The starting design was a 117-residue nanobody, modelled against a DinB family protein from Streptomyces. All structures and binding effects described here were computed, and none was measured.

Target sequence: MSPSLERPPFQADERTALLGWLDLQRQILRWKCEGLSEADAHRSVIPTSPAMTMAGLISHMRWVEHTWLEVLFLGGDKTQNPSLVEMGADADWRTDGSSLRQLLAEYEAQCVRSNEIVAGASLDDVGRHPDFRSSSANLRWMLIHLVEETGRHAGHADIVRELLDGGKGYY

Starting nanobody: QVQLQESGGGLVEAGGSLRLSCLGSGLTDSDDQMGWFRQAPGKEREFVASIFWRGGSTNYADSVKGRFTISRDNAKNTVYLQMSSLKPEDTAVYYCAGRRVASRAVWGQGTQVTVSS

Predicted starting complex, target first:
């Protein structure tokens, strides 16, 4: 069964609305990968942004969630995250031979971990990583940002998918 | 919008010292890391040093450890690279780079450092 693409309830409290909107963006991104061959998932079709492949988008979004919630919010180990140790290299967009299926599984696992972190904290709690000025944001700010970035990259996925095989989606 | 302006490059004799500066305009609380890279003629751009704005932790390439020091002045949004015991192989265009979390790095235009024997 395909992932749910339903919006959160219109009259949800703030936590339910934020998590519901984030999850919708995550499921749209996953849905854009359905039916795509492994070869096409790694094909570069935007000449000015060659790293922006479907596989690259999934890799990037896994590391964006890890960055904000495991490292910036919880104060976790930044050295486990390629986007935080390599300046100027787009390391979180590299797939290093991983299949789209593997990248999607890693993204889904990160989303589960992300949800566990959010469930254990108040929206007013502030990030606690000593190195990053961005850790001064509270969890509410971080969730709003994740909704924004996941949605923006879902839009990039729309364009990439259309260029690959002409696929257009409801989302 | 972040813009980076390097200064302090020039010609210096081997064994000498030089201090590079990088002024960042448009920096916000989201701007987390700054660094220096260099590119010699015919070579790939290589990492030199980096520093985190908040905690001040630093990293250095092995080729410059003990000779170069990166530092920052948060009030001036400026990052410095103090270069000492310079060698002819340090000759390169030096680039400042700045980065928000999960974003592409922003690059300065570069400043030439030439170390004569």
């Amino acid at each position: 069964m395909s992932p749910s693409l339903e919006r959160p309830p219109f009259q949800a409290d703030e936590r339910t609305a934020l998590l519901g909107w984030l999850d919708l963006q995550r499921q749209i991104l996953r849905w854009k990968c359905e039916g795509l061959s492994e070869a096409d998932a790694h094909r570069s079709v935007i000449p000015t942004s060659p790293a922006m492949t479907m596989a690259g988008l999934i890799s990037h979004m896994r590391w964006v969630e890890h960055t904000w919630l495991e490292v910036l919010f919880l104060g976790g180990d930044k050295t486990q995250n390629p986007s935080l140790v390599e300046m100027g290299a787009d390391a979180d967009w590299r797939t290093d031979g991983s299949s789209l299926r593997q990248l999607l599984a890693e993204y889904e696992a990160q989303c589960v971990r992300s949800n566990e972190i959010v469930a254990g904290a108040s929206l007013d709690d502030v990030g606690r990583h000593p190195d990053f000025r961005s850790s001064s944001a509270n969890l509410r700010w971080m969730l709003i940002h994740l909704v924004e970035e996941t949605g923006r990259h879902a839009g990039h996925a729309d364009i990439v998918r259309e260029l690959l095989d002409g696929g257009k989606g409801y989302y | 919008q972040v813009q980076l302006q390097e200064s302090g490059g020039g010609l210096v004799e081997a064994g000498g010292s030089l201090r590079l500066s990088c002024l960042g305009s448009g920096l916000t609380d989201s701007d987390d890391q700054m660094g220096w890279f260099r590119q010699a003629p015919g070579k790939e751009r290589e990492f030199v040093a980096s520093i985190f704005w908040r905690g001040g932790s630093t990293n250095y390439a092995d080729s410059v450890k003990g000779r170069f020091t990166i530092s920052r002045d948060n009030a001036k949004n400026t990052v410095y690279l103090q270069m000492s015991s310079l060698k002819p192989e340090d000759t390169a265009v030096y680039y400042c780079a700045g980065r928000r979390v999960a974003s592409r790095a922003v690059w300065g235009q570069g400043t030439q450092v030439t170390v004569s024997s």

Residues are numbered sequentially along each chain, without an antibody numbering scheme. The nanobody's first two binding loops, CDR1 and CDR2, lay against target residues P130 to S134. In CDR1, T28, D31 and D32 hydrogen-bonded to target R133, and D32 also to S134. In CDR2, F52 rested on target K78, D131 and F132, with W53, R54 and G55 making further contacts alongside. Binder Q33, framework F37 and CDR3 R99 surrounded target M87. Also in CDR3, V101 lay on target T67, W68, L72 and F132, and R104 formed a salt bridge with target D90.

The first mutant, F52Y with V101L, was predicted to be damaging. The tyrosine kept the phenylalanine's contacts and added a hydrogen bond to the backbone of target L84, while the leucine touched the same residues as the valine had. Binder D32 lost its bond to the target S134 backbone, but these small changes do not clearly explain the result. The starting design remained the running best.

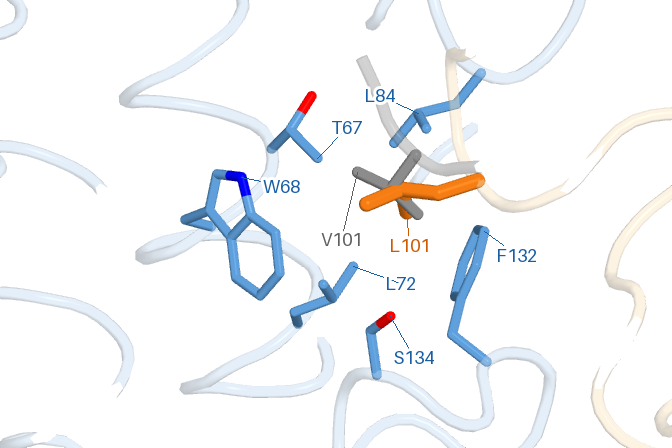
V101L beside target T67, W68, L72 and F132, with the old side chain in gray, the new one in orange and target residues in blue. Throughout, dashed lines are the polar contacts of just the one model drawn; the text follows the consensus of the predictions, so the two can differ.

With L27D and D32A, predicted binding was far weaker, and the nanobody could not be placed reliably. L27 had made no consistent contact, whereas D32 had bonded to target R133 and S134. Losing those bonds may have mattered, though the new charge at 27 could also have disturbed CDR1.

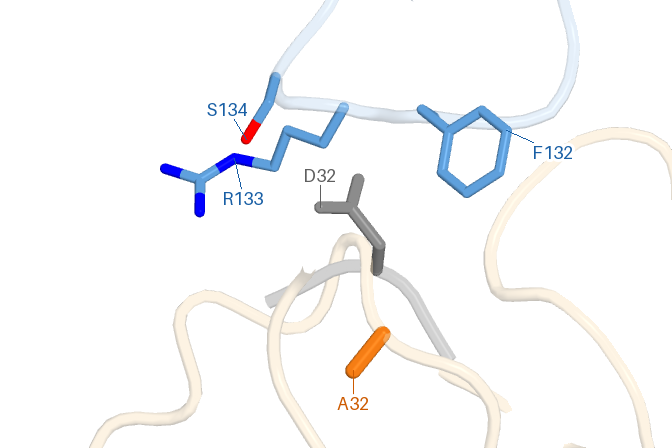
D32A near target F132, R133 and S134.

T28E with D32W was predicted to be strongly deleterious, again with no dependable placement. T28 had bonded to target R133 through its backbone, which glutamate could in principle also do. Tryptophan may have been too bulky for the aspartate's place beside target F132, but its effect was not isolated.

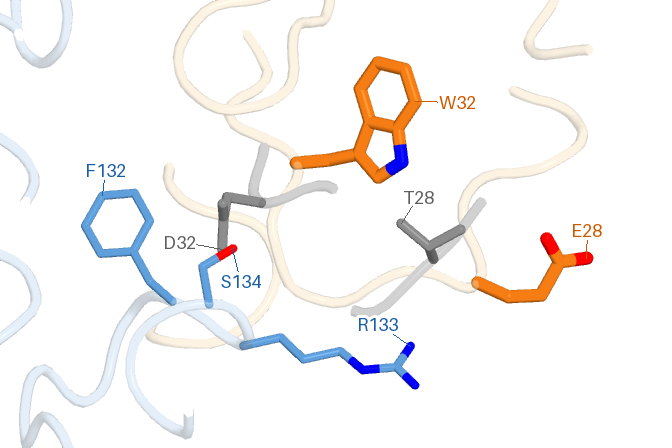
D32W and T28E with target F132, R133 and S134.

For R99K with A102G, the predicted effect was positive. Lysine stayed against target M87 but gave up the arginine's hydrogen bonds to the backbone of target S83 and E86. A102 had only grazed the target, and glycine made no regular contact. Binder S50 now also met M87, so the smaller side chains perhaps allowed a better fit around the methionine. This mutant became the running best.

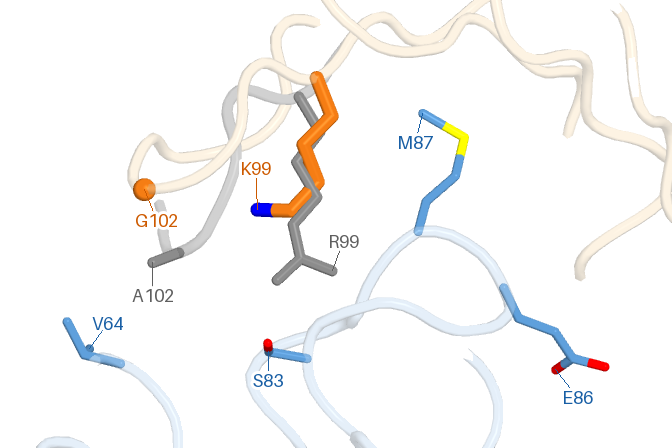
R99K and A102G with target V64, S83, E86 and M87.

F52K with V101M made the modelled interaction much weaker and left its geometry unresolved. Lysine replaced an aromatic ring with a positive charge near target K78, a plausible source of repulsion. Methionine put a longer, more flexible chain where valine had met target W68, L72 and F132.

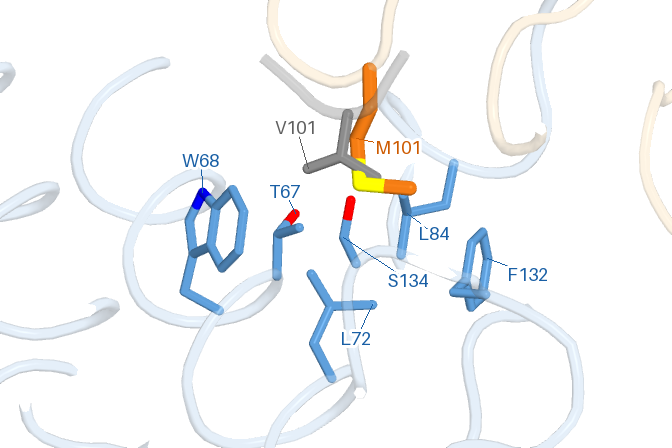
V101M near target W68, L72 and F132.

The combination of D32L, F52Y and V101L was predicted to be advantageous. L32 had no lasting target contact, but neighbouring binder D31 took over the aspartate's role, lying against target F132 and S134 and hydrogen-bonding to R133 and S134. Y52 again bonded to the target L84 backbone, while L101 only brushed the target. Binder F47, W53 and R54 lost contacts with target E86, R133 and H129, respectively.

F52Y and V101L had fared poorly as a pair, so their value seems to have depended on D32L, the intervening CDR3 substitutions, or both. Aspartate at 32 was evidently dispensable here, probably because D31 stood in for it. All three substitutions joined the running best.

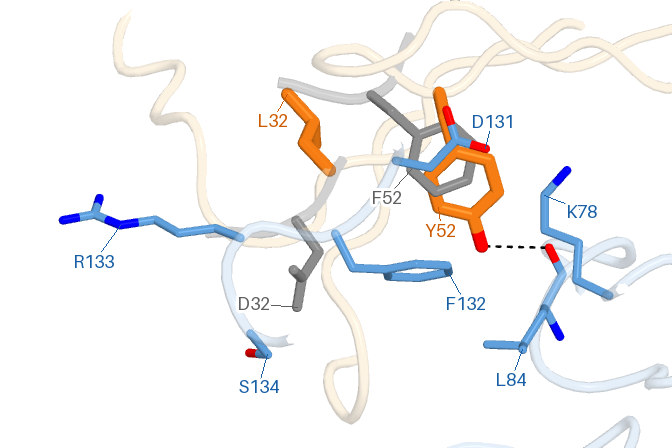
F52Y and D32L with target K78, L84, D131, F132, R133 and S134.

Y52M with S57K was predicted to be highly damaging. Of the tyrosine's partners, methionine kept only target F132. S57 had hydrogen-bonded to target K78 and D131, whereas lysine merely leaned on D131. Binder G55 also lost its backbone bond to D131, and R54 left D131 and F132. New contacts elsewhere apparently could not offset this loosening of CDR2.

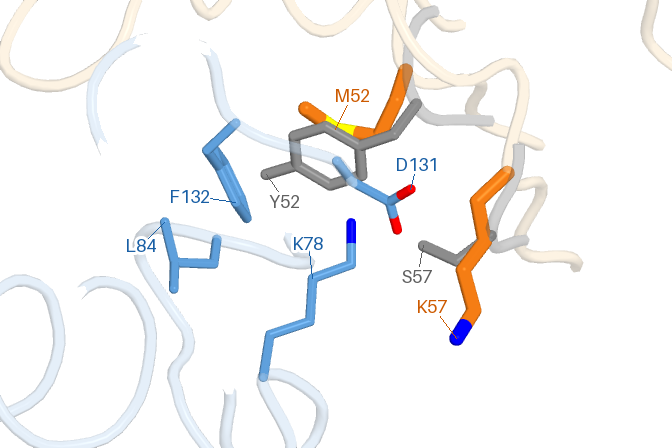
Y52M and S57K with target K78, L84, D131 and F132.

Predicted binding was much weaker for Y52R, N59L and L101H together, and no credible arrangement emerged. N59 and L101 had touched the target only lightly. Arginine at 52 removed the well-seated ring and brought positive charge toward target K78, making it a likely, though unproven, contributor.

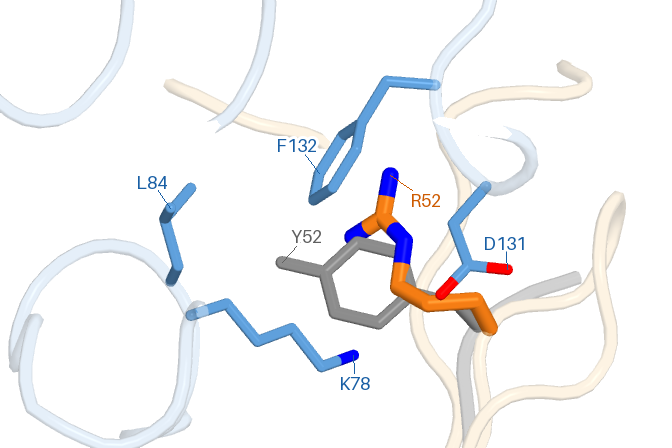
Y52R near target K78, L84, D131 and F132.

Y52D with R54Y had a large negative predicted effect. D52 formed a salt bridge with target K78 but also sat close to the like charge of target D131. Y54 kept the arginine's contact with target F132 and R133 and made a backbone bond with D131, yet binder G55, G56 and S57 all lost their backbone bonds to that residue. A site flanked by opposite charges may suit a neutral ring better than either charge.

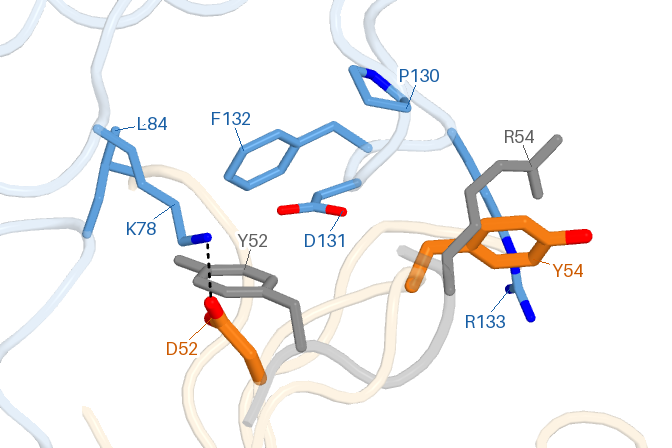
R54Y and Y52D with target K78, L84, D131, F132 and R133.

The modelled interaction became far weaker with S50K and G98Y. Both original residues had lain at the fringe of target M87. K50 now pressed on M87 and bonded to the target V85 backbone, while Y98 still scarcely reached the methionine. Meanwhile, binder G55 and G56 lost their bonds to target D131, and S57 its bond to target K78. The added bulk may have pushed CDR2 out of position.

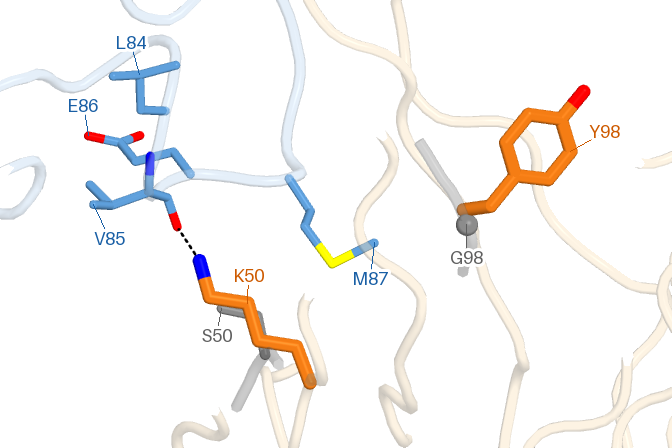
S50K and G98Y with target L84, V85, E86 and M87.

Q33Y with G55N was predicted to be markedly deleterious. Y33 kept the glutamine's contact with target M87 and added target F132, but N55 only skimmed target D131, where glycine had made a backbone bond. Binder Y52 left target K78 and L84 and bonded to the D131 backbone instead. Either the larger ring or the loss of glycine's backbone freedom could have caused that shift.

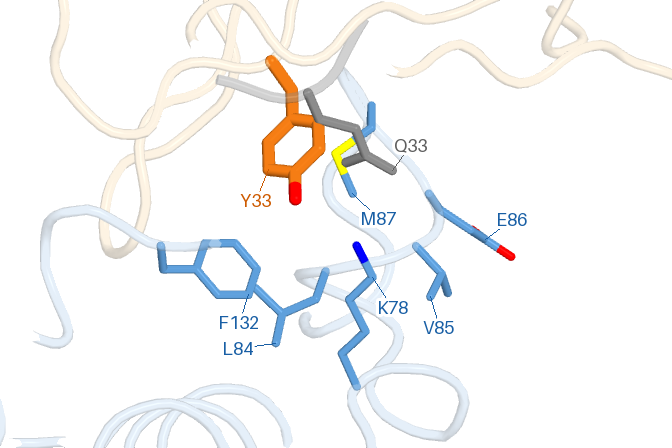
Q33Y with target K78, L84, M87 and F132.

For D29Y with G35R, predicted binding was far weaker, with no trustworthy pose. D29 had made only glancing contact with target R133, and G35 with target M87, so lost contacts explain little. Position 35 lies on a strand of the nanobody fold, where arginine may have lacked room.

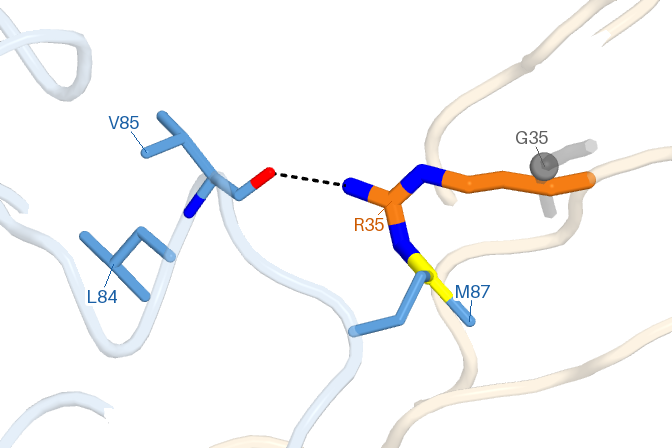
G35R near target L84, V85 and M87.

D29M with D31P was predicted to be severely damaging, and the complex could not be modelled with confidence. D29 was peripheral, but D31 supplied CDR1's hydrogen bonds to target R133 and S134. Proline has neither a carboxylate nor a backbone NH, and it restricts loop shape, so it is the likelier cause.

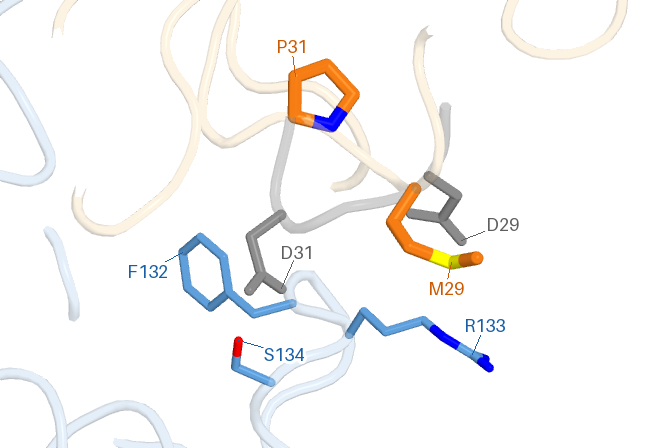
D31P and D29M with target F132, R133 and S134.

The predicted effect of Y52H with G55D was strongly negative, and the binding position was uncertain. Histidine is shorter than tyrosine and probably could not make the same bond to target L84. Aspartate placed a negative charge where glycine had bonded to the acidic target D131, which could have repelled it.

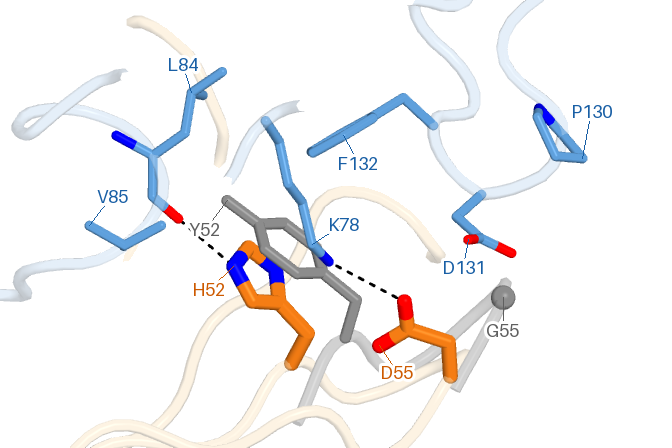
Y52H and G55D with target K78, L84, P130, D131 and F132.

With D31P and L101V, the modelled interaction was much weaker and had no well-defined pose. Valine had served at 101 in earlier running bests, and leucine was making only light contact. Suspicion therefore falls again on replacing D31, although proline was never tried alone.

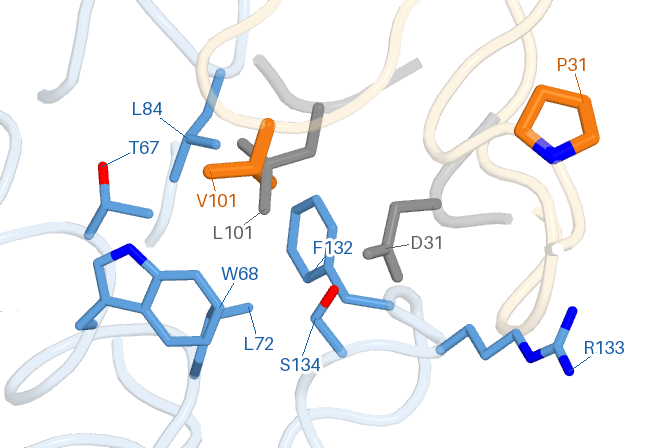
L101V and D31P with target W68, L72, F132, R133 and S134.

D31S, Y52R and L101G together were predicted to be very deleterious, and the nanobody found no convincing position. The mutant removed the carboxylate beside target S134, the ring against target K78 and F132, and the nonpolar side chain near target W68. With all three loops altered, the loss cannot be apportioned.

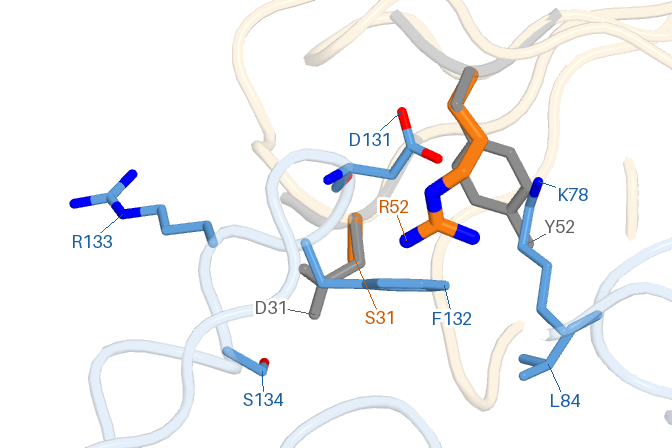
Y52R and D31S, laid onto the earlier design's pose, with target K78, L84, D131, F132, R133 and S134.

R100D with A105P was predicted to be beneficial. Neither arginine nor aspartate at 100 made a persistent contact, so any effect of the charge reversal was presumably indirect. A105 had just grazed target M87, whereas proline settled against target A89 and may have stiffened CDR3. Binder S30 also gained a backbone bond with target R133. Both substitutions were carried into the running best.

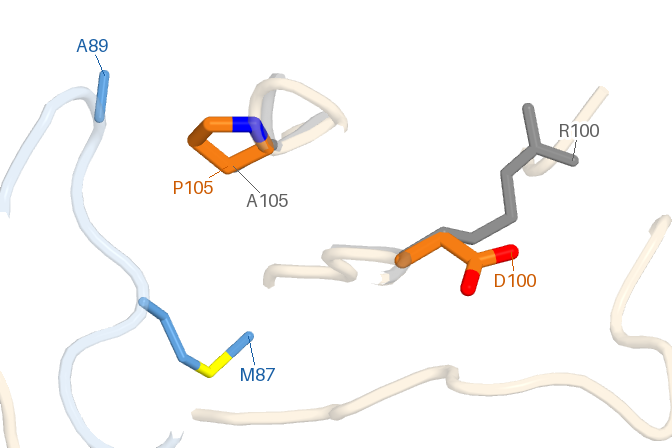
A105P and R100D with target M87 and A89.

Predicted binding was far weaker with S30E, Y52T and R104H. E30 made a salt bridge with target R133 in place of the serine's backbone bond. However, T52 hardly reached target K78 and D131, and H104 lost the arginine's salt bridge with target D90. Binder R54 also left target F132 and R133, and G55 lost its bond to D131. The new ion pair apparently fell well short of compensating.

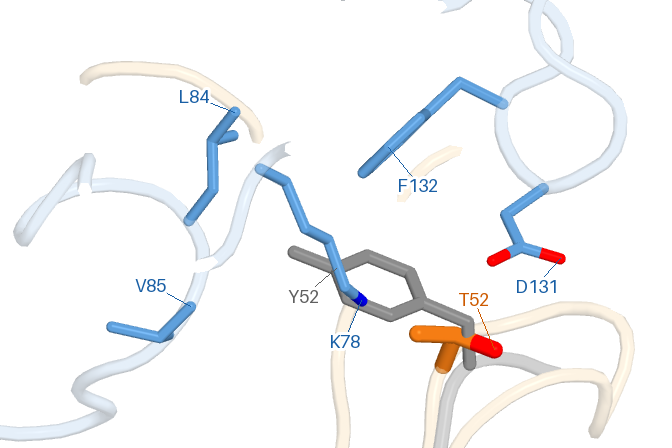
Y52T with target K78, L84, V85, D131 and F132.

The best design overall carried D32L, F52Y, R99K, R100D, V101L, A102G and A105P. Its predicted binding was far stronger than the starting design's, and its interface was modelled with confidence.

Final nanobody: QVQLQESGGGLVEAGGSLRLSCLGSGLTDSDLQMGWFRQAPGKEREFVASIYWRGGSTNYADSVKGRFTISRDNAKNTVYLQMSSLKPEDTAVYYCAGKDLGSRPVWGQGTQVTVSS

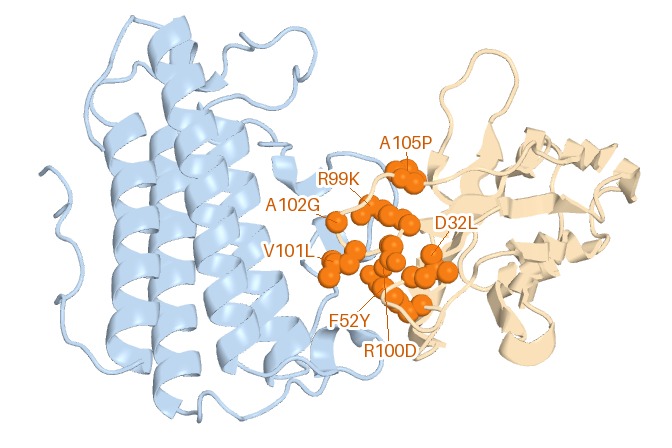
The whole final complex, with the target in pale blue, the binder in pale orange and side chains that differ from the start as orange spheres.

For this target, the predictions favor a binder that holds the D131 to S134 stretch with both CDR1 and CDR2. In CDR1, that means an aspartate placed to hydrogen-bond with target R133 and S134, here at 31, supported by the backbone of binder S30. In CDR2, they favor a neutral six-membered aromatic ring at 52 against target K78, D131 and F132, with tyrosine also reaching the L84 backbone. Binder R54 lies along target D131 to R133, and the small residues G55, G56 and S57 present their backbone to D131. Every mutant with a large predicted loss that still had a defined pose had lost the bond from position 55.

Around target M87, the predictions favor the existing fit of binder Q33, F37, S50 and K99. The rest of CDR3 appears best served by a branched nonpolar side chain at 101 against target T67 and W68, arginine at 104 to pair with target D90, and proline at 105 against target A89.

The changes to avoid are proline at 31, charged or non-aromatic residues at 52, larger residues at 55 and 57, and extra bulk around target M87. Because substitutions always came in groups, these preferences are inferences about combinations. They suggest that a new salt bridge or hydrogen bond is a poor trade if it disturbs the hold of CDR2 on target D131.